Interviewer: The target is TusC from Buchnera aphidicola: MNKIAFVFSHSPHGTSFGREGLDAIFGVSSILKKISLFFIGDGVLQLIKSYRSERILARNYTSAFSILSFYNIKNFYCCKSSLLERGLNFNTNFILNVNVLDSCVLRLKLVSYDAIINF

The starting binder is an antibody Fv: VH: EVQLLESGGGLVQPGGSLRLTCATSGFTDEFDLYSWVRQAPGKGLEWVSSYLEYIGKTYYADSVKGRFTISRDNSKSTLSLHMNSLRAEDSALYFCAKLTLPPSPDGEGLSWGQGTLVTVSS VL: DIQMTQSPSTLSASVGDRVTITCRASQSVSYYLAWYQQKPGKAPKLLIYTADDLGSGVPSRFSGSGSGTEFTLTISSLQPDDFATYYCQHYLQAPLTFGQGTKVEIK

The predicted pose of the binder on its target:
Amino acid sequence: MNKIAFVFSHSPHGTSFGREGLDAIFGVSSILKKISLFFIGDGVLQLIKSYRSERILARNYTSAFSILSFYNIKNFYCCKSSLLERGLNFNTNFILNVNVLDSCVLRLKLVSYDAIINF
Amino acid sequence: EVQLLESGGGLVQPGGSLRLTCATSGFTDEFDLYSWVRQAPGKGLEWVSSYLEYIGKTYYADSVKGRFTISRDNSKSTLSLHMNSLRAEDSALYFCAKLTLPPSPDGEGLSWGQGTLVTVSS
Amino acid sequence: DIQMTQSPSTLSASVGDRVTITCRASQSVSYYLAWYQQKPGKAPKLLIYTADDLGSGVPSRFSGSGSGTEFTLTISSLQPDDFATYYCQHYLQAPLTFGQGTKVEIK
């Protein structure tokens, strides 16, 4: 198993799925040839920088994305329609250098992976 | 708060060797990034080398690659920089620094030592 | 390698002035940029991390902004303690390069 896609589809608020996905990536980062992160649905909200002054902070794990490049993980993709549905545009400065793709292109890219793990 | 204390600086001839040591007492984190940063007299800050705790990976500036070796001994709470083939342009105040990734809001993950002076002169 | 370019190199200002220092990266560093203050003979002190988050104990007159390739440090009302040299540094990936520094001097 050489290429794994990690799909983030939940908001960073009110669930722990995003953190669990990030922890899984760190746990396997040394043994896989290719790791890619895909942000769809509410998962696109994980790309927005959170401020420490937010009222109810479940540990702000999104800043931990800062270490992904030290783990040689640089393949980040984001669903265009998911951004638009949430009032975000393609010029939004995200916490990762993501490639914004149409949903059909994103689906075709996912097919090329050996496994897809959803969070 | 984490305390970083450098030692081992001194006067050395070109082509010589020196070992810098940084005592890294205090709390440690698996995502700690330890660094050596230097500053030549009257000049700016220059990153030299880093050690990423979690995977033990080392990183070097091109100007020192092949001549300097960073190492970490967590059991003795020390970070070392072994400097070989020293040149005049390596003369600087050398700081030990720790960055916990991600940085914490209280600044605990971004600590600096006071520095140790290295002078390379004939 | 990502190069960091600060401007201006030197800035003369009076107490009470609004001071702005810029830092440009040769390629995107997202939000992974820190600002430091350094006084002669001292270790650098963290001011701002993650582009716009204030370090612990840092006066609120300091603020940071920007993302990607262009970043700004602002001192809203310069105080006597603020005459120092300021550096930006990215920490997206190795090498963790610094800007060349900006010296803020008394006018």

Where do they meet?

Designer: The heavy chain, HC, rests on a helical stretch of the target that includes Ile67, Phe70 and Tyr71. The light chain, LC, reaches that stretch too, plus target loops carrying Lys49 and Asn93 to Asn97. Numbering is sequential along each chain, rather than following an antibody scheme. Every structure and outcome here is predicted; none is measured.

Interviewer: HC Leu33 lies against target Phe70. How would you categorise HC leucine 33 to lysine: affinity-enhancing, affinity-reducing or affinity-neutral?

Designer: Affinity-reducing, by prediction, so the starting design remains the running best. The mutant has no reliable pose. Burying a charge beside that ring probably costs more than leucine's nonpolar branch does.

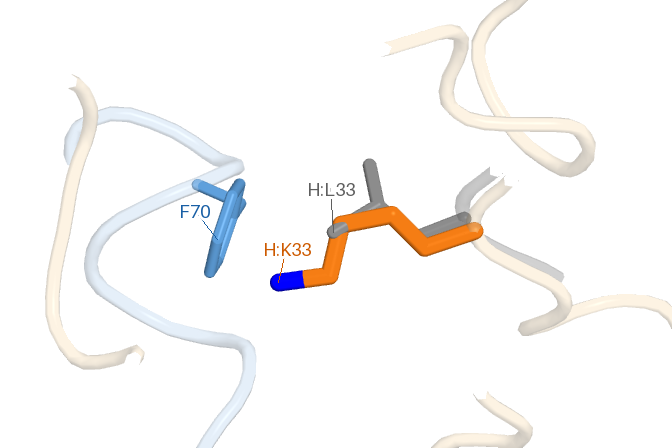
HC leucine 33 to lysine, overlaid on the earlier pose near target Phe70, with the old side chain gray, the new one orange and target residues blue. These views use one predicted model apiece and draw its polar contacts as dashes; a bond that most other predictions lack is treated as absent in the text.

Interviewer: LC Leu96 also touches target Phe70. Is LC leucine 96 to phenylalanine expected to bind more strongly than the running best, or more weakly?

Designer: More weakly, in the prediction, and it is dropped. Its placement is uncertain too. Phenylalanine is still hydrophobic, so its larger, rigid ring may simply not fit.

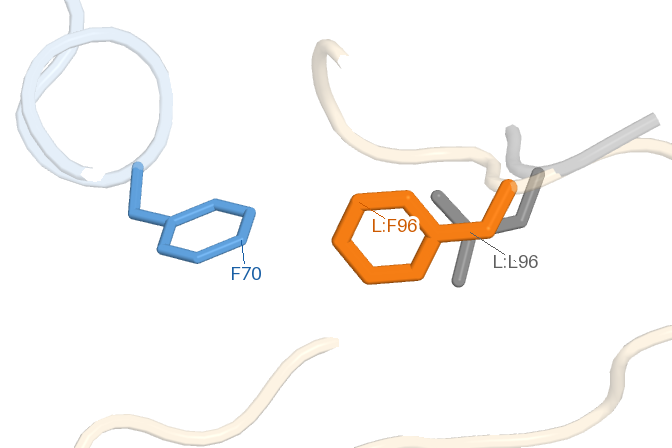
LC leucine 96 to phenylalanine, with target Phe70.

Interviewer: LC Ser30 hydrogen-bonds to the backbone of target Phe94 and Ile95. If you tried LC serine 30 to alanine, what would you anticipate?

Designer: A predicted improvement, making this the running best. Ala30 only grazes target Phe94 through Asn97, and LC Tyr31 loses its hydrogen bond to the target Asn93 backbone. However, HC Leu52 now meets target Ile67, and LC Gln93 hydrogen-bonds to target Lys74. Giving up the hydroxyl may let the antibody settle differently.

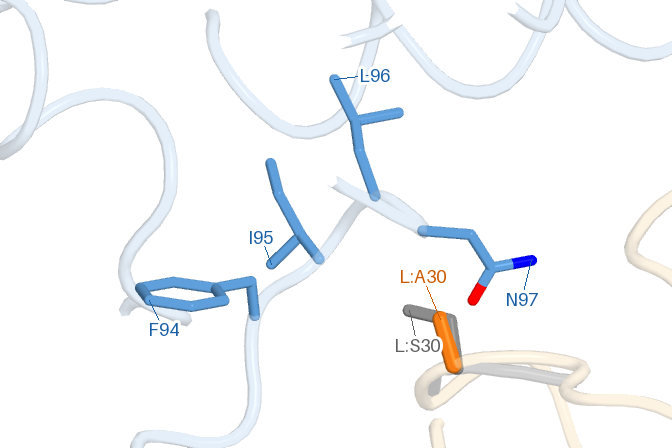
LC serine 30 to alanine, with target Phe94, Ile95, Leu96 and Asn97.

Interviewer: LC Asp53 forms a salt bridge with target Lys49. How would you categorise LC aspartate 53 to glutamate?

Designer: Affinity-neutral as modelled, so the running best stands. The longer side chain lies against target Tyr51 and pairs with target Arg55 instead. Trading one positive partner for another plausibly evens out.

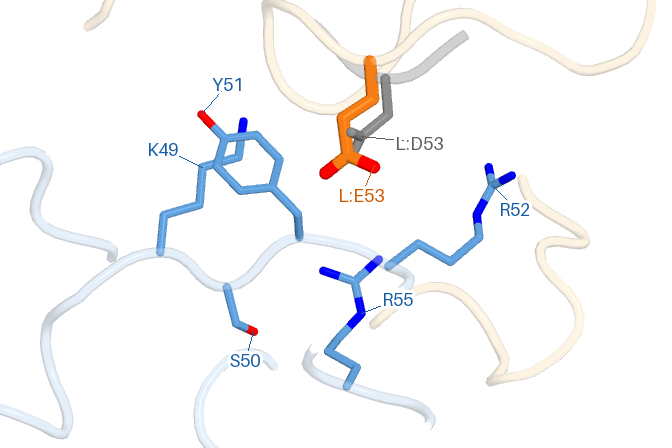
LC aspartate 53 to glutamate, with target Lys49, Tyr51 and Arg55.

Interviewer: LC Tyr32 contacts target Ser66 and Ile95 and hydrogen-bonds to the latter's backbone. Does LC tyrosine 32 to histidine make a stronger binder or a weaker one?

Designer: A stronger one, computationally, and it is carried forward. His32 keeps the backbone bond but sheds the packing. HC Phe31 gains contact with target Ala64, and the HC Tyr54 backbone bonds to target Tyr71, although LC Leu96 eases away from target Phe70. The smaller ring may allow the heavy chain to seat better.

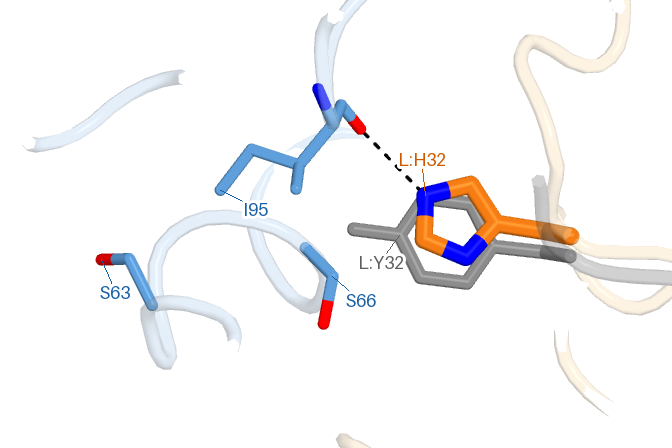
LC tyrosine 32 to histidine, with target Ser63, Ser66 and Ile95.

Interviewer: LC Gln93 sits against target Ser69 and hydrogen-bonds to target Lys74. What would you anticipate from LC glutamine 93 to isoleucine?

Designer: A large predicted decline, so glutamine stays. Isoleucine still reaches target Ser69 but cannot accept a hydrogen bond. Leaving the target's lysine without that polar partner is a likely cause.

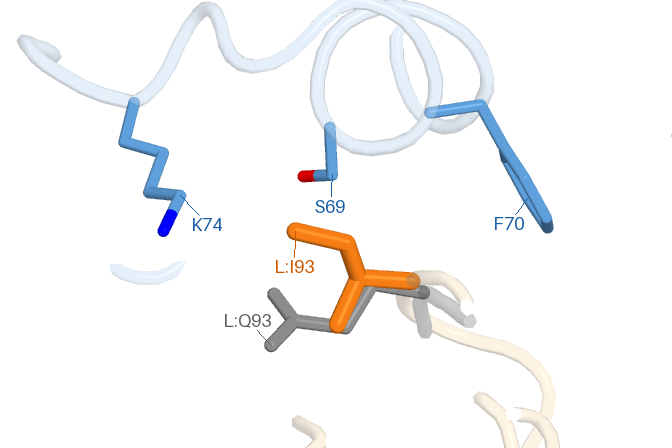
LC glutamine 93 to isoleucine, with target Ser69, Phe70 and Lys74.

Interviewer: LC Leu92 contacts target Ser69, while LC Leu96 just brushes target Phe70. How would you categorise LC leucine 92 to aspartate together with LC leucine 96 to aspartate?

Designer: Sharply affinity-reducing, by prediction, and neither is kept. No dependable pose emerges. Carboxylates near the target's phenylalanine may be costly to strip of water, but neither replacement can be blamed individually.

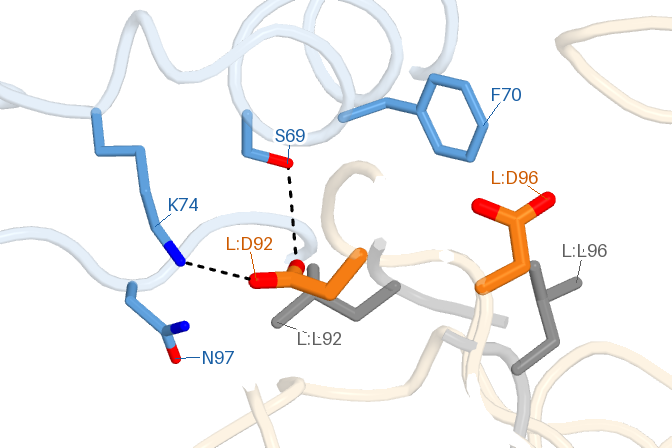
LC leucine 92 to aspartate and leucine 96 to aspartate, with target Ser69, Phe70, Lys74 and Asn97.

Interviewer: LC Tyr31 lies across target Lys49, Asn93, Phe94 and Ile95, and LC Asp53 now pairs with target Lys49 and Arg55. With LC tyrosine 31 to isoleucine plus LC aspartate 53 to glutamate, is the mutant stronger or weaker?

Designer: It is predicted to be stronger, and both replacements join the running best. Ile31 keeps the tyrosine's partners except target Phe94. Glu53 gives up target Arg55, retains the Lys49 salt bridge, and nestles against that lysine and target Tyr51. LC Thr50 also closes on the lysine, suggesting a snugger fit around it. Glutamate alone was neutral earlier, which hints at isoleucine, but the background has changed and the two may cooperate.

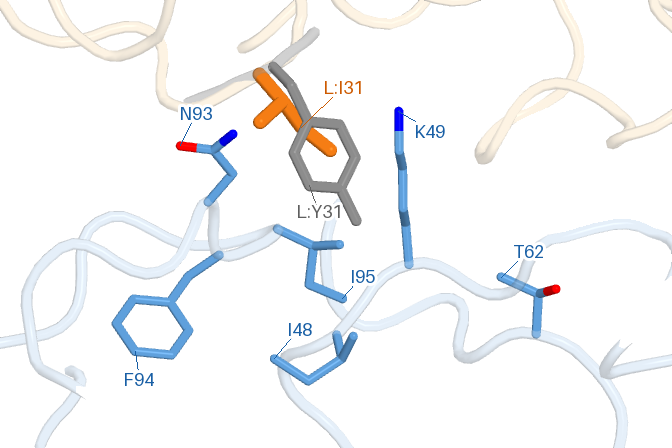
LC tyrosine 31 to isoleucine, with target Lys49, Asn93, Phe94 and Ile95.

Interviewer: HC Ile55 rests on target Phe26. If you tried HC isoleucine 55 to leucine, what would happen to binding?

Designer: Essentially no change is predicted, so isoleucine stays. Leucine keeps that contact and adds target Tyr71, while HC Phe31 loses target Leu22. Either branched hydrophobic side chain seems to suit these rings.

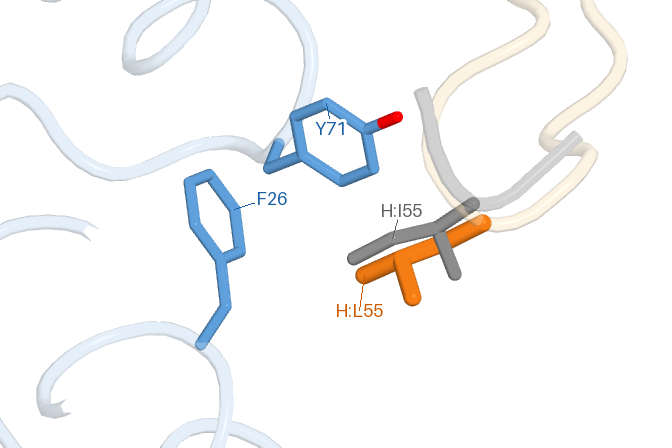
HC isoleucine 55 to leucine, with target Phe26 and Tyr71.

Interviewer: HC Tyr59 lies against target Phe70 and hydrogen-bonds to its backbone. Which category fits HC tyrosine 59 to phenylalanine?

Designer: Affinity-neutral, as computed, and it is not adopted. The ring contact survives without the hydrogen bond, so the hydroxyl apparently adds little.

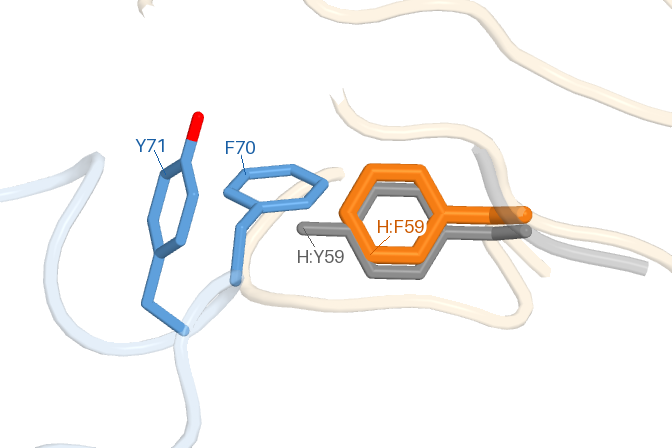
HC tyrosine 59 to phenylalanine, with target Phe70 and Tyr71.

Interviewer: HC Glu30 forms a salt bridge with target Arg19, and LC Gln93 still meets target Ser69 and Lys74. Is HC glutamate 30 to aspartate with LC glutamine 93 to aspartate stronger or weaker?

Designer: Neither; it is predicted to bind equivalently, leaving the running best unchanged. HC Asp30 keeps its salt bridge, while LC Asp93 keeps the serine contact and forms a salt bridge with target Lys74. Given the isoleucine result, this suggests the lysine needs a polar partner, neutral or negative.

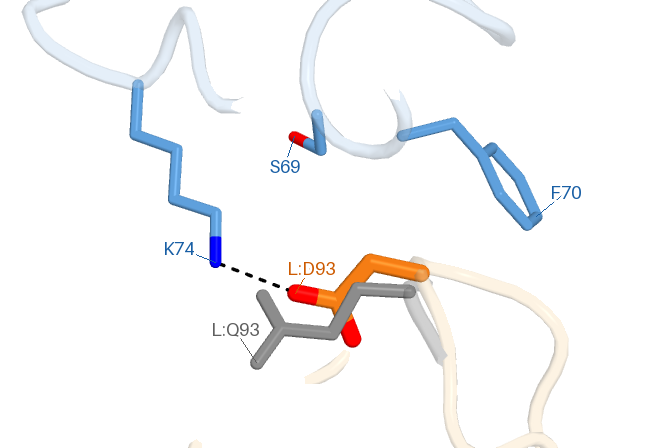
LC glutamine 93 to aspartate, with target Ser69, Phe70 and Lys74.

Interviewer: What would you anticipate from HC glutamate 30 to aspartate alone, opposite that same target Arg19?

Designer: Essentially no change in modelled binding, so glutamate stays. The salt bridge persists, and HC Phe31 also touches the arginine. Either acid seems long enough. This also makes it unlikely that large opposing effects cancelled in the double mutant.

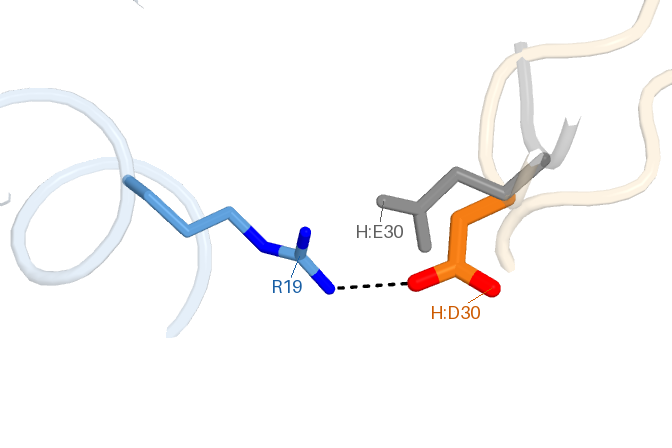
HC glutamate 30 to aspartate, with target Arg19.

Interviewer: LC Tyr91 only skims target Phe70. How would you categorise LC tyrosine 91 to leucine?

Designer: Affinity-neutral, by prediction, and it is left behind. Leucine is just as marginal. HC Pro103 and LC Tyr49 pick up target Arg55, while HC Leu101 loses target Phe70, shifts that may offset each other.

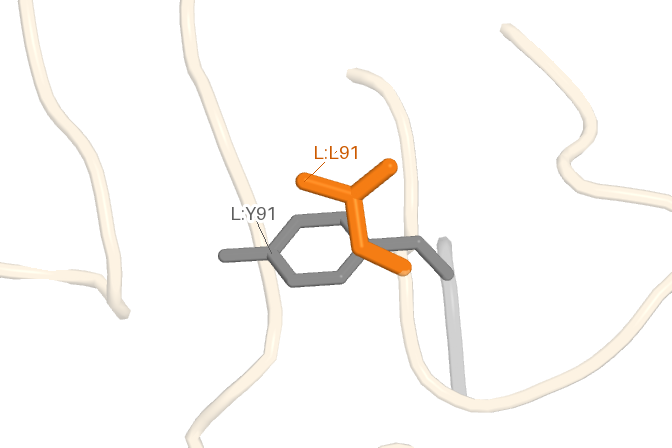
LC tyrosine 91 to leucine, with no target residue near enough to draw.

Interviewer: HC Gly56 has no consistent contact with the target. Would HC glycine 56 to arginine bind more strongly or more weakly?

Designer: Neither; predicted binding is about the same, and glycine stays. Arginine finds no lasting partner either and probably faces solvent, though neighbouring residues reshuffle their contacts around target Tyr71.

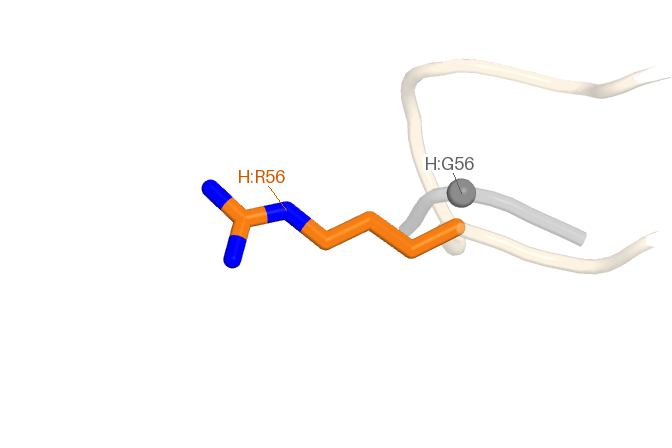
HC glycine 56 to arginine, with no target residue near enough to draw.

Interviewer: LC Leu92 still sits against target Ser69. What would you anticipate from LC leucine 92 to proline?

Designer: A steep predicted decline, so it is discarded. Proline touches target Ser66 and Phe70 instead. Meanwhile HC Phe31, Leu52 and Tyr54 lose their packing against target Leu22, Tyr71 and Ile67, respectively. Proline's constrained backbone may reshape the loop and shift the whole antibody.

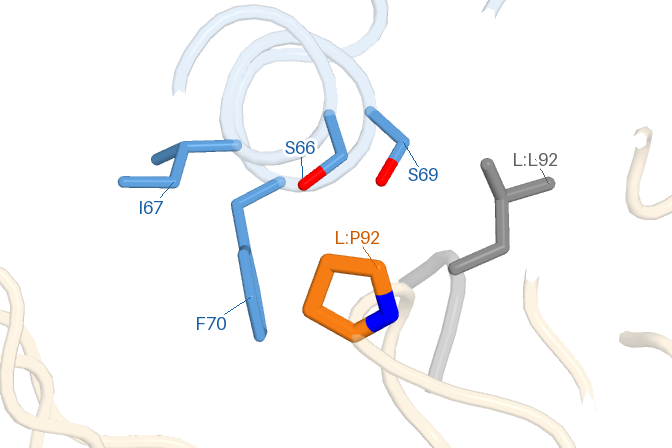
LC leucine 92 to proline, with the earlier binder overlaid on the new pose near target Ser66, Ile67, Ser69 and Phe70.

Interviewer: Which design comes out best overall?

Designer: The one carrying LC serine 30 to alanine, tyrosine 31 to isoleucine, tyrosine 32 to histidine and aspartate 53 to glutamate. It is predicted to bind far better than the start, with a confidently modelled interface.

Its sequence is: VH: EVQLLESGGGLVQPGGSLRLTCATSGFTDEFDLYSWVRQAPGKGLEWVSSYLEYIGKTYYADSVKGRFTISRDNSKSTLSLHMNSLRAEDSALYFCAKLTLPPSPDGEGLSWGQGTLVTVSS VL: DIQMTQSPSTLSASVGDRVTITCRASQSVAIHLAWYQQKPGKAPKLLIYTADELGSGVPSRFSGSGSGTEFTLTISSLQPDDFATYYCQHYLQAPLTFGQGTKVEIK

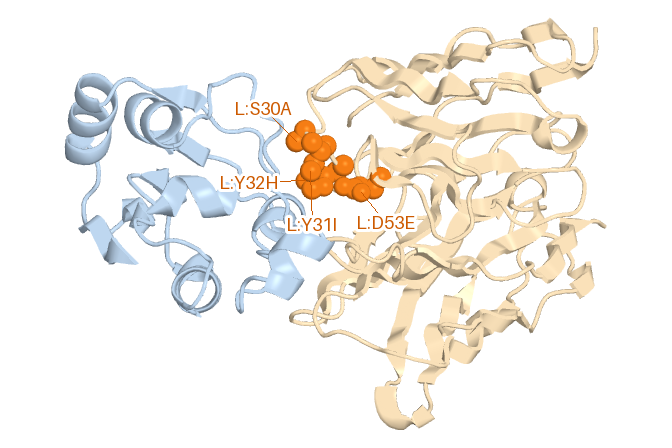
The whole final complex, with the target pale blue, the binder pale orange and side chains that differ from the start as orange spheres.

Interviewer: What does this target want from a binder?

Designer: The predictions favor nonpolar cover over target Phe26, Ile67, Phe70 and Tyr71. That comes largely from HC Phe31, Leu33, Leu52, Tyr54 and Leu101, with isoleucine or leucine at HC 55 and an aromatic ring at HC 59.

Around that patch, they favor acids at HC 30 for target Arg19 and at LC 52 and 53 for target Lys49, plus glutamine or aspartate at LC 93 for target Lys74. Against the target loop around Ile95, they favor the compact LC combination of Ala30, Ile31 and His32, with histidine preserving the backbone hydrogen bond.

They argue against lysine at HC 33, phenylalanine at LC 96, isoleucine at LC 93, proline at LC 92, and aspartates at LC 92 and 96 together. Keeping leucine at both of those positions is the safer predicted choice.